# Varying a nanobody against a Hahella tetratricopeptide repeat protein

The starting design was a nanobody (VHH) modelled against the helices and connecting loops of a tetratricopeptide repeat protein from Hahella. All structures and binding effects described here were computed, not measured.

Target sequence: MNKRVTLKSVGALRRLRGIAALCALLWAAATFGVEKDVDQQKVLAYVEKLSEIKSPQQALDYWRSLEPELGGTDGRYEYWLGKIYQDLQQNEAALQAFNQSVKLDPGNRWPYLKIAELGIQQGAYEAVESLMNKLINAYPDWYLAPLTLAQSYYASGRYDDAVKAVTTSLKIELTLEGYVLLSKAALETKDYLTVVQAGVTAQESDPQLQQDPELSERIVQALIGMERRDKAAVYLDGQKSALPAETIRALQEKYGLK

Starting nanobody: EVQLVESGGGLVQPGGSLRLSCAASGRATSINAKAWYRQAPGKGRELVAGITWSGRTKYADSVKGRFTISRDNAKNTLYLQMNSLRPEDTAVYYCVAASGIGSFDREELLNKDVYWGQGTLVTVSS

A model of the two together, with the target as the first chain:
């Protein structure tokens, strides 16, 4: 049903005078608002119940039981159907559902992001770039659009562009995913200083990142790339309080460090 | 795999205090952005307080100045200090972890892979 205790509806009633016109206007506004709010709350309740279902197949069975009410007519239904298919690794079905969601609700930013994720997996990098740039323009404070763009640039070997896009994302919100991608992309461009600065800053901000051996290895690789094997050895020795001894020994052997 | 275990709930008089804890284990130890949600009887889940990966905090208007979120990343534990409790604070309180939660809005939470604890009941009653 339309969104519609609209100015047009109200405008028609304003030509009426007296108590009857005011009562009709109040009734229309109240009825419209209540029905709209109930519909939104009902869909949210369905999503909350969906979130409690651990099995993707059981989630699909539940969600499809709502198809008579919502299928083909509600963009949120189609979006969550796409997410369930994605969890089931049925990517073609997921893409079809996300596309239907966009048709039904072009103002919902989330299915565009999911379409981009699937596009990266299929190597459709030019389409992902176009779509993410539109999202960045429409939602400049949303860190996920430039992050997804950076992931696409990284997957296609455009590492300098990946660094720029992930840096944009990190200026909006500092995230583990952003720092990890920055360190990976910067290593590929041999921007070793950025790898070290981003990696050490992240580890100082969140000690649990000191327990990530891949991040620690990238810092070691960057220090060696800067011809500072002395600092790489010192750094890795400092990590023995956060990483297993076997991991430290393996890295020492791999890179010829003491 | 991912486990979040809440504790510290109970019955308390109005004006009292409680401290909730949430212990993370498994893959939840690597998920840095965490929050407390609550669900009052007959109502939906609402954000109480959140803390981002970078340490930025956000509070619901209804709890500002009374509740304080904090974390201890070395112990993989999230805390909620609740002071000056009111009957309307009665709810089941849930610990939530999700990678990359930047805004703590309900839409972002619903669109992310999110891990919920089992909840701990807080009852504020005389």
């Amino acid at each position: 049903m339309n969104k519609r205790v609209t100015l047009k509806s109200v405008g028609a009633l304003r030509r009426l005078r007296g108590i009857a016109a005011l009562c009709a206007l109040l009734w229309a506004a109240a009825t419209f608002g209540v029905e709209k709010d109930v519909d939104q709350q009902k869909v949210l309740a369905y999503v909350e119940k969906l979130s409690e279902i651990k099995s993707p197949q059981q989630a699909l069975d539940y969600w499809r039981s709502l198809e008579p009410e919502l299928g083909g007519t509600d963009g949120r239904y189609e979006y969550w159907l796409g997410k369930i298919y994605q969890d089931l690794q049925q990517n073609e079905a997921a893409l079809q559902a996300f596309n239907q969601s966009v048709k039904l609700d072009p103002g919902n930013r989330w299915p565009y992001l999911k379409i981009a994720e699937l596009g990266i997996q299929q190597g459709a990098y030019e389409a992902v770039e176009s779509l993410m740039n539109k999202l960045i323009n429409a939602y400049p404070d949303w860190y996920l659009a430039p992050l997804t763009l950076a992931q696409s640039y990284y997957a296609s070997g455009r590492y300098d562009d990946a660094v720029k896009a992930v840096t944009t994302s990190l200026k909006i919100e500092l995230t583990l995913e952003g720092y990890v991608l920055l360190s990976k992309a910067a290593l590929e461009t041999k921007d070793y200083l950025t790898v070290v600065q981003a990696g050490v800053t992240a580890q100082e901000s969140d000690p649990q990142l000191q327990q990530d051996p891949e991040l620690s290895e990238r810092i070691v690789q960057a220090l060696i790339g800067m011809e500072r094997r002395d600092k790489a050895a010192v750094y890795l020795d400092g990590q023995k309080s956060a990483l297993p001894a076997e991991t430290i020994r393996a890295l020492q052997e791999k890179y010829g460090l003491k | 795999e991912v486990q979040l275990v809440e504790s510290g709930g109970g019955l308390v008089q109005p004006g009292g205090s409680l401290r909730l804890s949430c212990a993370a284990s498994g893959r939840a130890t690597s998920i840095n952005a965490k929050a407390w949600y609550r669900q009052a009887p007959g109502k939906g889940r609402e954000l109480v307080a959140g803390i981002t990966w970078s340490g930025r905090t956000k509070y619901a208007d209804s709890v500002k100045g009374r509740f304080t979120i904090s974390r201890d990343n070395a112990k993989n534990t999230l805390y909620l200090q609740m002071n000056s409790l009111r009957p309307e604070d009665t709810a089941v309180y849930y610990c939530v972890a999700a990678s990359g939660i930047g805004s703590f809005d309900r839409e972002e939470l619903l669109n992310k892979d999110v891990y919920w604890g089992q909840g701990t009941l807080v009852t504020v009653s005389s």

Residues are numbered sequentially along each chain, without an antibody scheme. In the binder's CDR2, Trp53 lay against a target patch including Leu174, Leu176 and Tyr179, while Arg56 formed a salt bridge with target Glu173. In CDR3, Leu110 rested on target Val47 and Trp80, and Asn111 on target Tyr79 and Trp110. Framework Arg45 paired with target Glu52. Each round mutated the incumbent, the best design up to that point.

## Round 1: R56K

R56K, in CDR2, was predicted to be neutral. Lysine preserved the salt bridge to target Glu173 and also packed against that residue, suggesting that either positive side chain could serve. The starting design remained the incumbent.

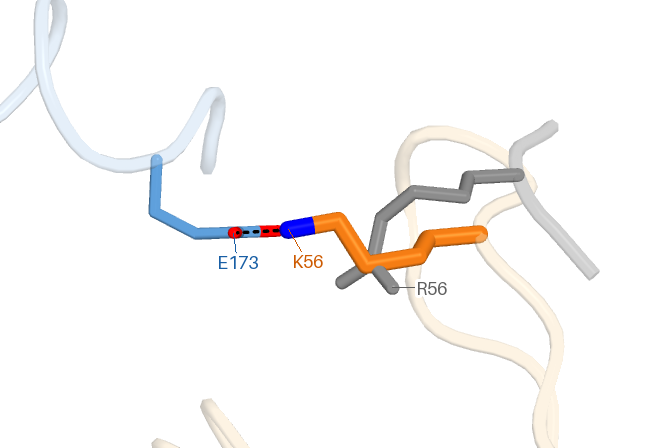
R56K beside target Glu173, with the old side chain gray, the new one orange and target residues blue. Each close-up shows one of several predicted models, with close polar atoms joined by dashes; the discussion ignores those that don't recur across predictions.

## Round 2: K112A

The CDR3 mutation K112A brought a large predicted gain and was carried forward. Lysine had only grazed target Lys83, Tyr143 and Leu144. With alanine the pose shifted, and the residue packed against target Trp110 while its backbone hydrogen-bonded to Lys83. Among other changes, binder Gly100 gained a backbone hydrogen bond to target Trp142. Removing a long, positive side chain near another lysine probably let the loop settle more favorably.

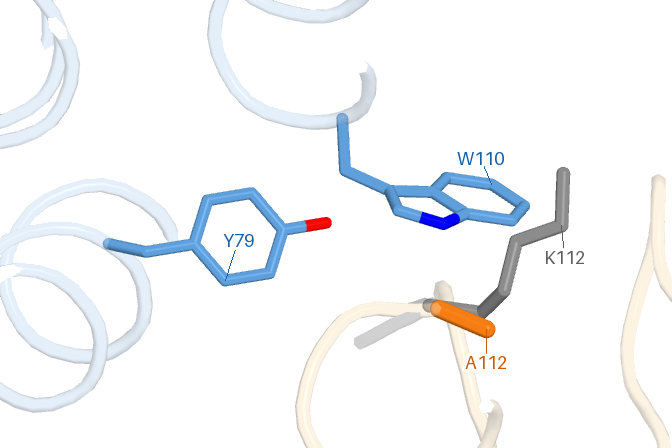
K112A with target Tyr79 and Trp110, the old binder overlaid on the new pose.

## Round 3: A28T

A28T, in CDR1, ranked better and gave the new incumbent. Alanine had made no lasting contact, and threonine only brushed target Leu176, Asp206 and Gln208. Its neighbors did more: binder Gly26 gained a backbone hydrogen bond to Gln208, while binder Thr29 packed against Leu176 and bonded backbone to backbone with target Glu177. The branched threonine may have helped by positioning the loop.

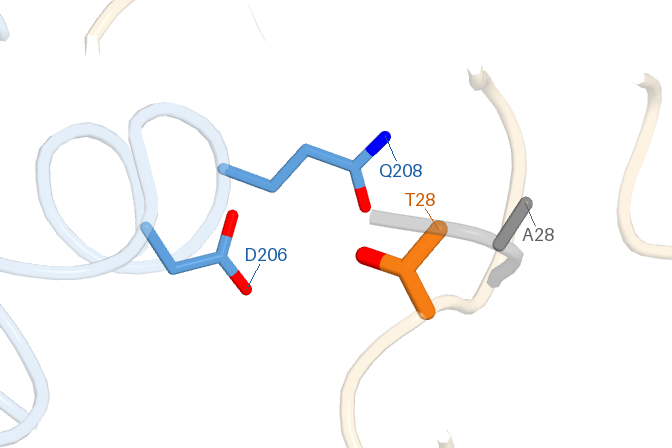
A28T with target Asp206 and Gln208, the old binder overlaid on the new pose.

## Round 4: N32F

N32F, also in CDR1, was predicted to be strongly deleterious. Asparagine had packed against and hydrogen-bonded to target Tyr143, whereas phenylalanine found no stable partner. The backbone bonds from binder Gly26 and Thr29 disappeared too, as though the bulky ring had displaced the loop. Asn32 was retained.

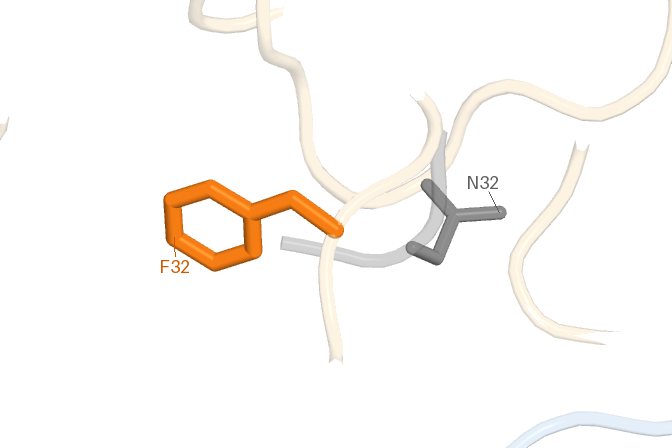
N32F, the old binder overlaid on the new pose, with no target residue near enough to draw.

## Round 5: A112I

A112I produced a predicted loss, so alanine stayed. Isoleucine still lay against target Trp110 but lacked the backbone hydrogen bond to target Lys83, and binder Thr29 lost its hold on target Leu176 and Glu177. New polar contacts elsewhere did not compensate. With both lysine and isoleucine ranking below alanine, this position appeared to suit a small side chain.

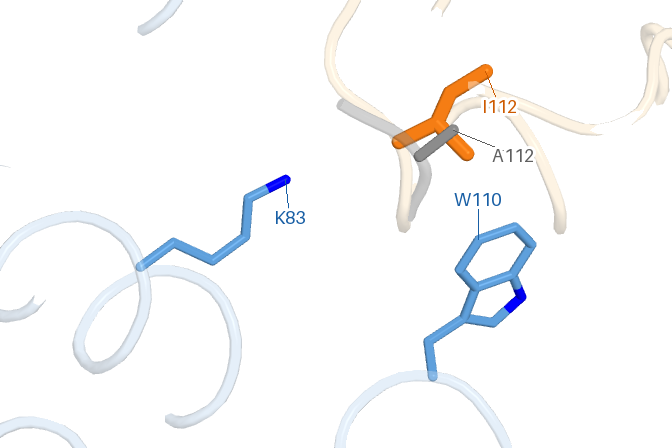
A112I beside target Lys83 and Trp110.

## Round 6: N111I

The CDR3 mutation N111I ranked far worse and was discarded. Isoleucine kept the packing against target Tyr79 and Trp110 and the backbone bond to Tyr79. It lost asparagine's hydrogen bond to target Asn108, which a hydrocarbon side chain cannot make, and the backbone bond to target Lys83. Packing alone seemed insufficient here.

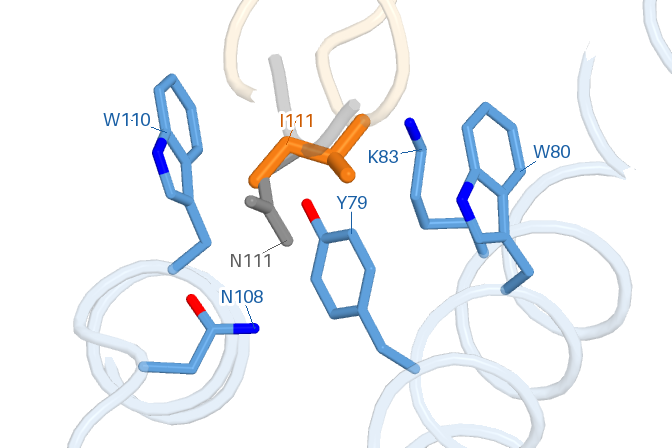
N111I among target Tyr79, Trp80, Lys83, Asn108 and Trp110.

## Round 7: S99M

S99M, in CDR3, was predicted to be harmless but no improvement, and the incumbent stood. Serine had skimmed target Trp110, Tyr143 and Leu144. Methionine also reached target Glu177, but its contacts remained glancing, so the extra length apparently found no pocket to fill.

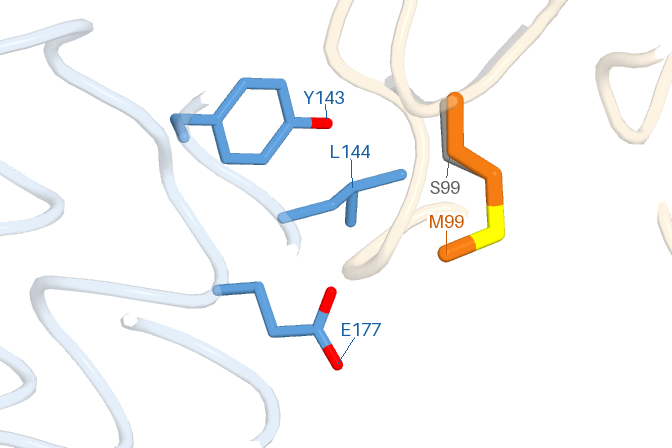
S99M near target Tyr143, Leu144 and Glu177.

## Round 8: E108D

Shortening a CDR3 side chain with E108D was predicted to be harmful. In the incumbent, glutamate had only lightly touched target Arg109 and Trp110. Aspartate formed a salt bridge with the former and both packed against and hydrogen-bonded to the latter. These seemingly better contacts did not explain the result. The binder kept Glu108.

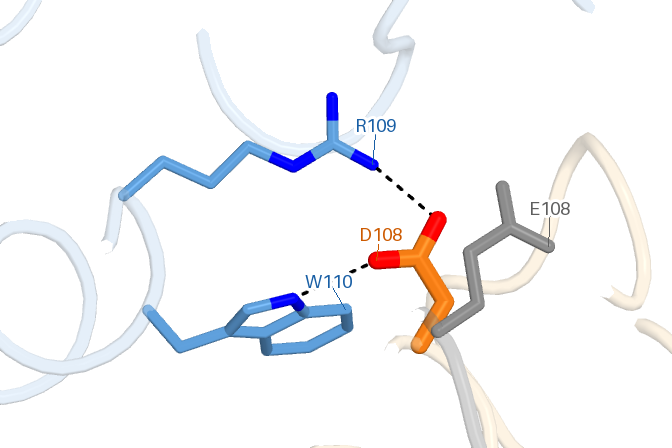
E108D beside target Arg109 and Trp110.

## Round 9: S54R

A large predicted loss followed S54R in CDR2, and serine was kept. Both side chains lay against target Leu174, but with arginine the salt bridge from binder Arg56 to target Glu173 vanished, as did the hydrogen bond from binder Asn32 to target Tyr143. The added bulk and charge may have disturbed these pairings.

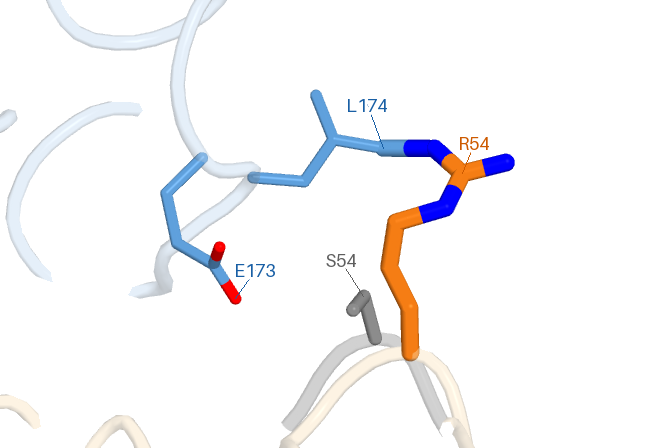
S54R beside target Glu173 and Leu174.

## Round 10: L110I

L110I, in CDR3, ranked about level with the incumbent and was not adopted. Leucine had packed against target Gln40, Leu44 and Val47, with a backbone hydrogen bond to target Trp80. Isoleucine kept only the Leu44 contact, suggesting that an exact fit on this helical surface mattered little.

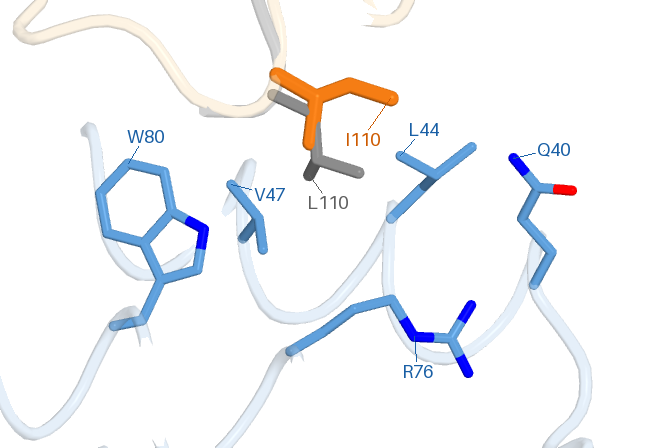
L110I among target Gln40, Leu44, Val47, Arg76 and Trp80.

## Round 11: S99T

S99T was predicted to be neutral, leaving serine in place. Where serine had made only marginal contact, threonine formed a backbone hydrogen bond to target Tyr143, and new packing appeared elsewhere. However, binder Asn32 lost its own bond to Tyr143, so the changes may have cancelled.

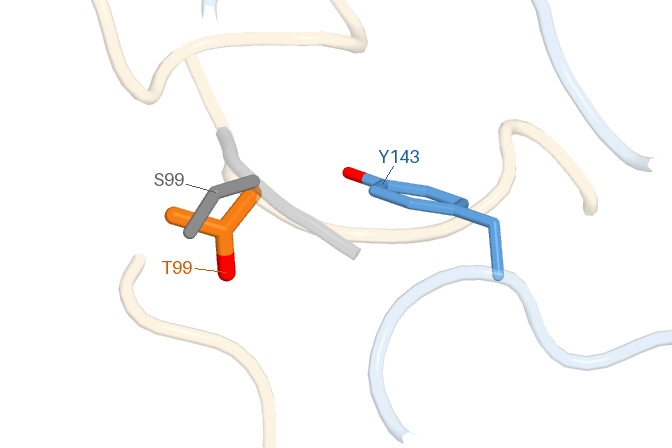
S99T beside target Tyr143.

## Round 12: S54D

S54D ranked worse and was set aside. Aspartate gave up serine's packing against target Leu174 and placed a negative charge near target Glu173, where repulsion was likely. Since arginine had also ranked below serine, the position seemed to prefer a small, uncharged residue over either charge.

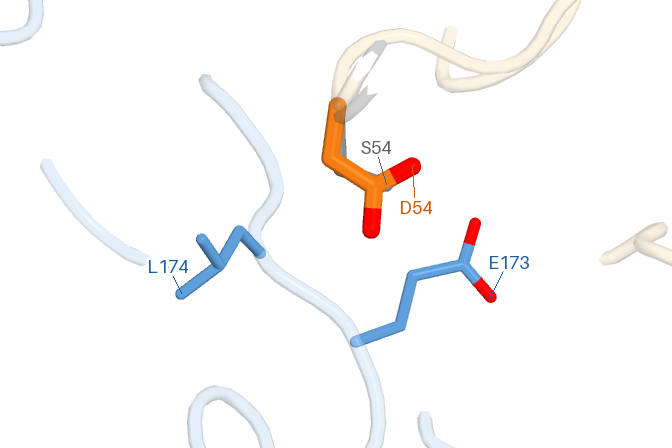
S54D beside target Glu173 and Leu174.

## Round 13: T52K

T52K, in CDR2, was predicted to be beneficial and entered the incumbent. Threonine had scarcely reached target Glu173, whereas lysine packed against it and formed a salt bridge, replacing the one from binder Arg56. Binder Asn32 switched its hydrogen bond from target Tyr143 to Glu173, and binder Thr28 gained one to target Asp206. Position 52 may have offered a better approach to the glutamate for a positive charge.

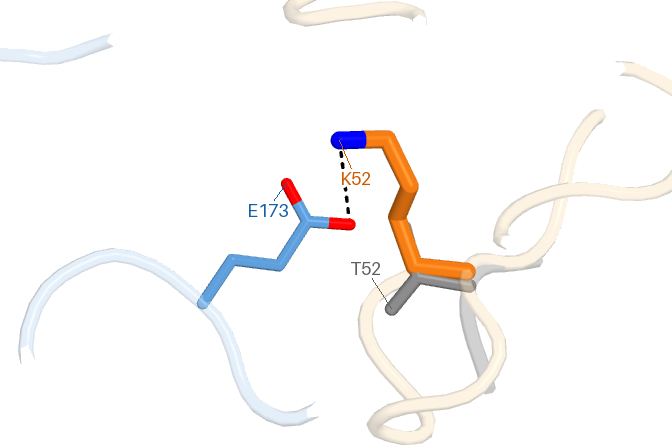
T52K beside target Glu173.

## Round 14: G100W

G100W, in CDR3, was predicted to be very harmful, and glycine remained. Tryptophan packed broadly across target Arg109, Trp110, Trp142, Tyr143 and Leu144, but glycine's backbone hydrogen bonds to Trp142 and Tyr143 were lost. Glycine probably allowed a close approach or backbone shape that the added packing could not replace.

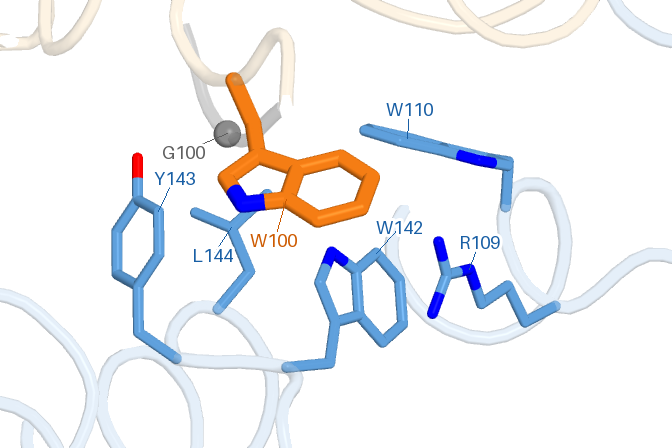
G100W among target Arg109, Trp110, Trp142, Tyr143 and Leu144.

## Round 15: S54G

S54G gave neither a predicted gain nor a loss, and the incumbent was unchanged. By this stage serine only grazed target Leu174, and glycine did likewise. The hydroxyl appeared dispensable, consistent with a preference for small, uncharged residues here.

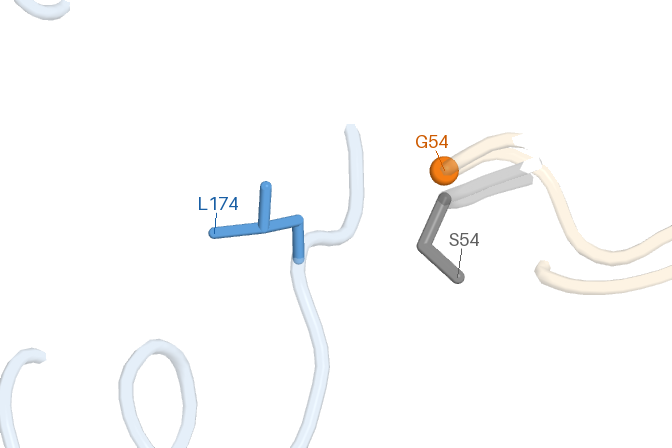
S54G beside target Leu174.

## Round 16: L110Y

L110Y ranked about the same as the incumbent, so leucine stayed. Tyrosine preserved the packing against target Leu44 and Val47 and the backbone bond to target Trp80, adding packing and a hydrogen bond with target Glu48. As with isoleucine, the surface seemed tolerant of a differently shaped, largely hydrophobic side chain.

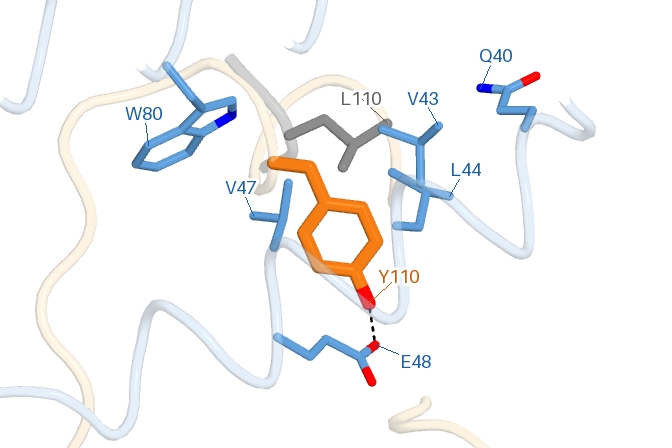
L110Y among target Gln40, Val43, Leu44, Val47, Glu48 and Trp80.

## The best design and what the target favors

The best design carried K112A, A28T and T52K. It ranked far better than the start, and its interface was predicted with confidence.

Final nanobody: EVQLVESGGGLVQPGGSLRLSCAASGRTTSINAKAWYRQAPGKGRELVAGIKWSGRTKYADSVKGRFTISRDNAKNTLYLQMNSLRPEDTAVYYCVAASGIGSFDREELLNADVYWGQGTLVTVSS

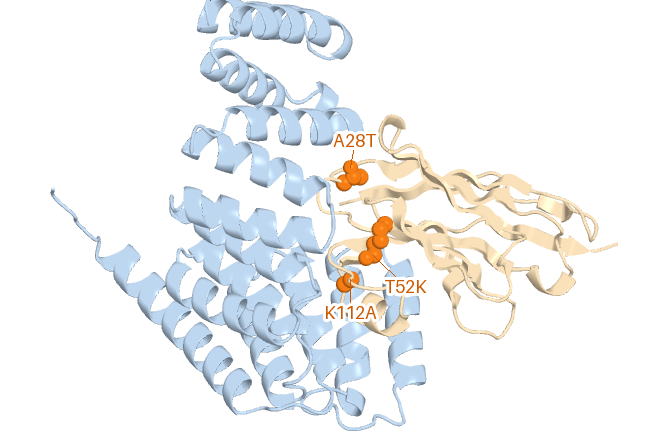
The final complex, with the target pale blue, the binder pale orange and the side chains changed by A28T, T52K and K112A as orange spheres.

The predictions favored a CDR3 whose backbone could hydrogen-bond to the target: glycine at 100 against target Trp142 and Tyr143, and a polar asparagine at 111 and small alanine at 112 against target Lys83 and Trp110. In CDR1 and CDR2, they favored threonine at 28 near target Asp206, with asparagine at 32 and a positive lysine at 52 meeting target Glu173. Binder Trp53 and Arg45 contacted the target in both the starting and final designs, but were never varied.

Binder positions 56, 99 and 110 tolerated the replacements tried. The predictions argued against bulk at binder positions 100 and 112, hydrophobic replacements for Asn32 and Asn111, either charge at 54, and shortening Glu108. Overall, they favored preserving the loops' hydrogen bonds over adding hydrophobic bulk.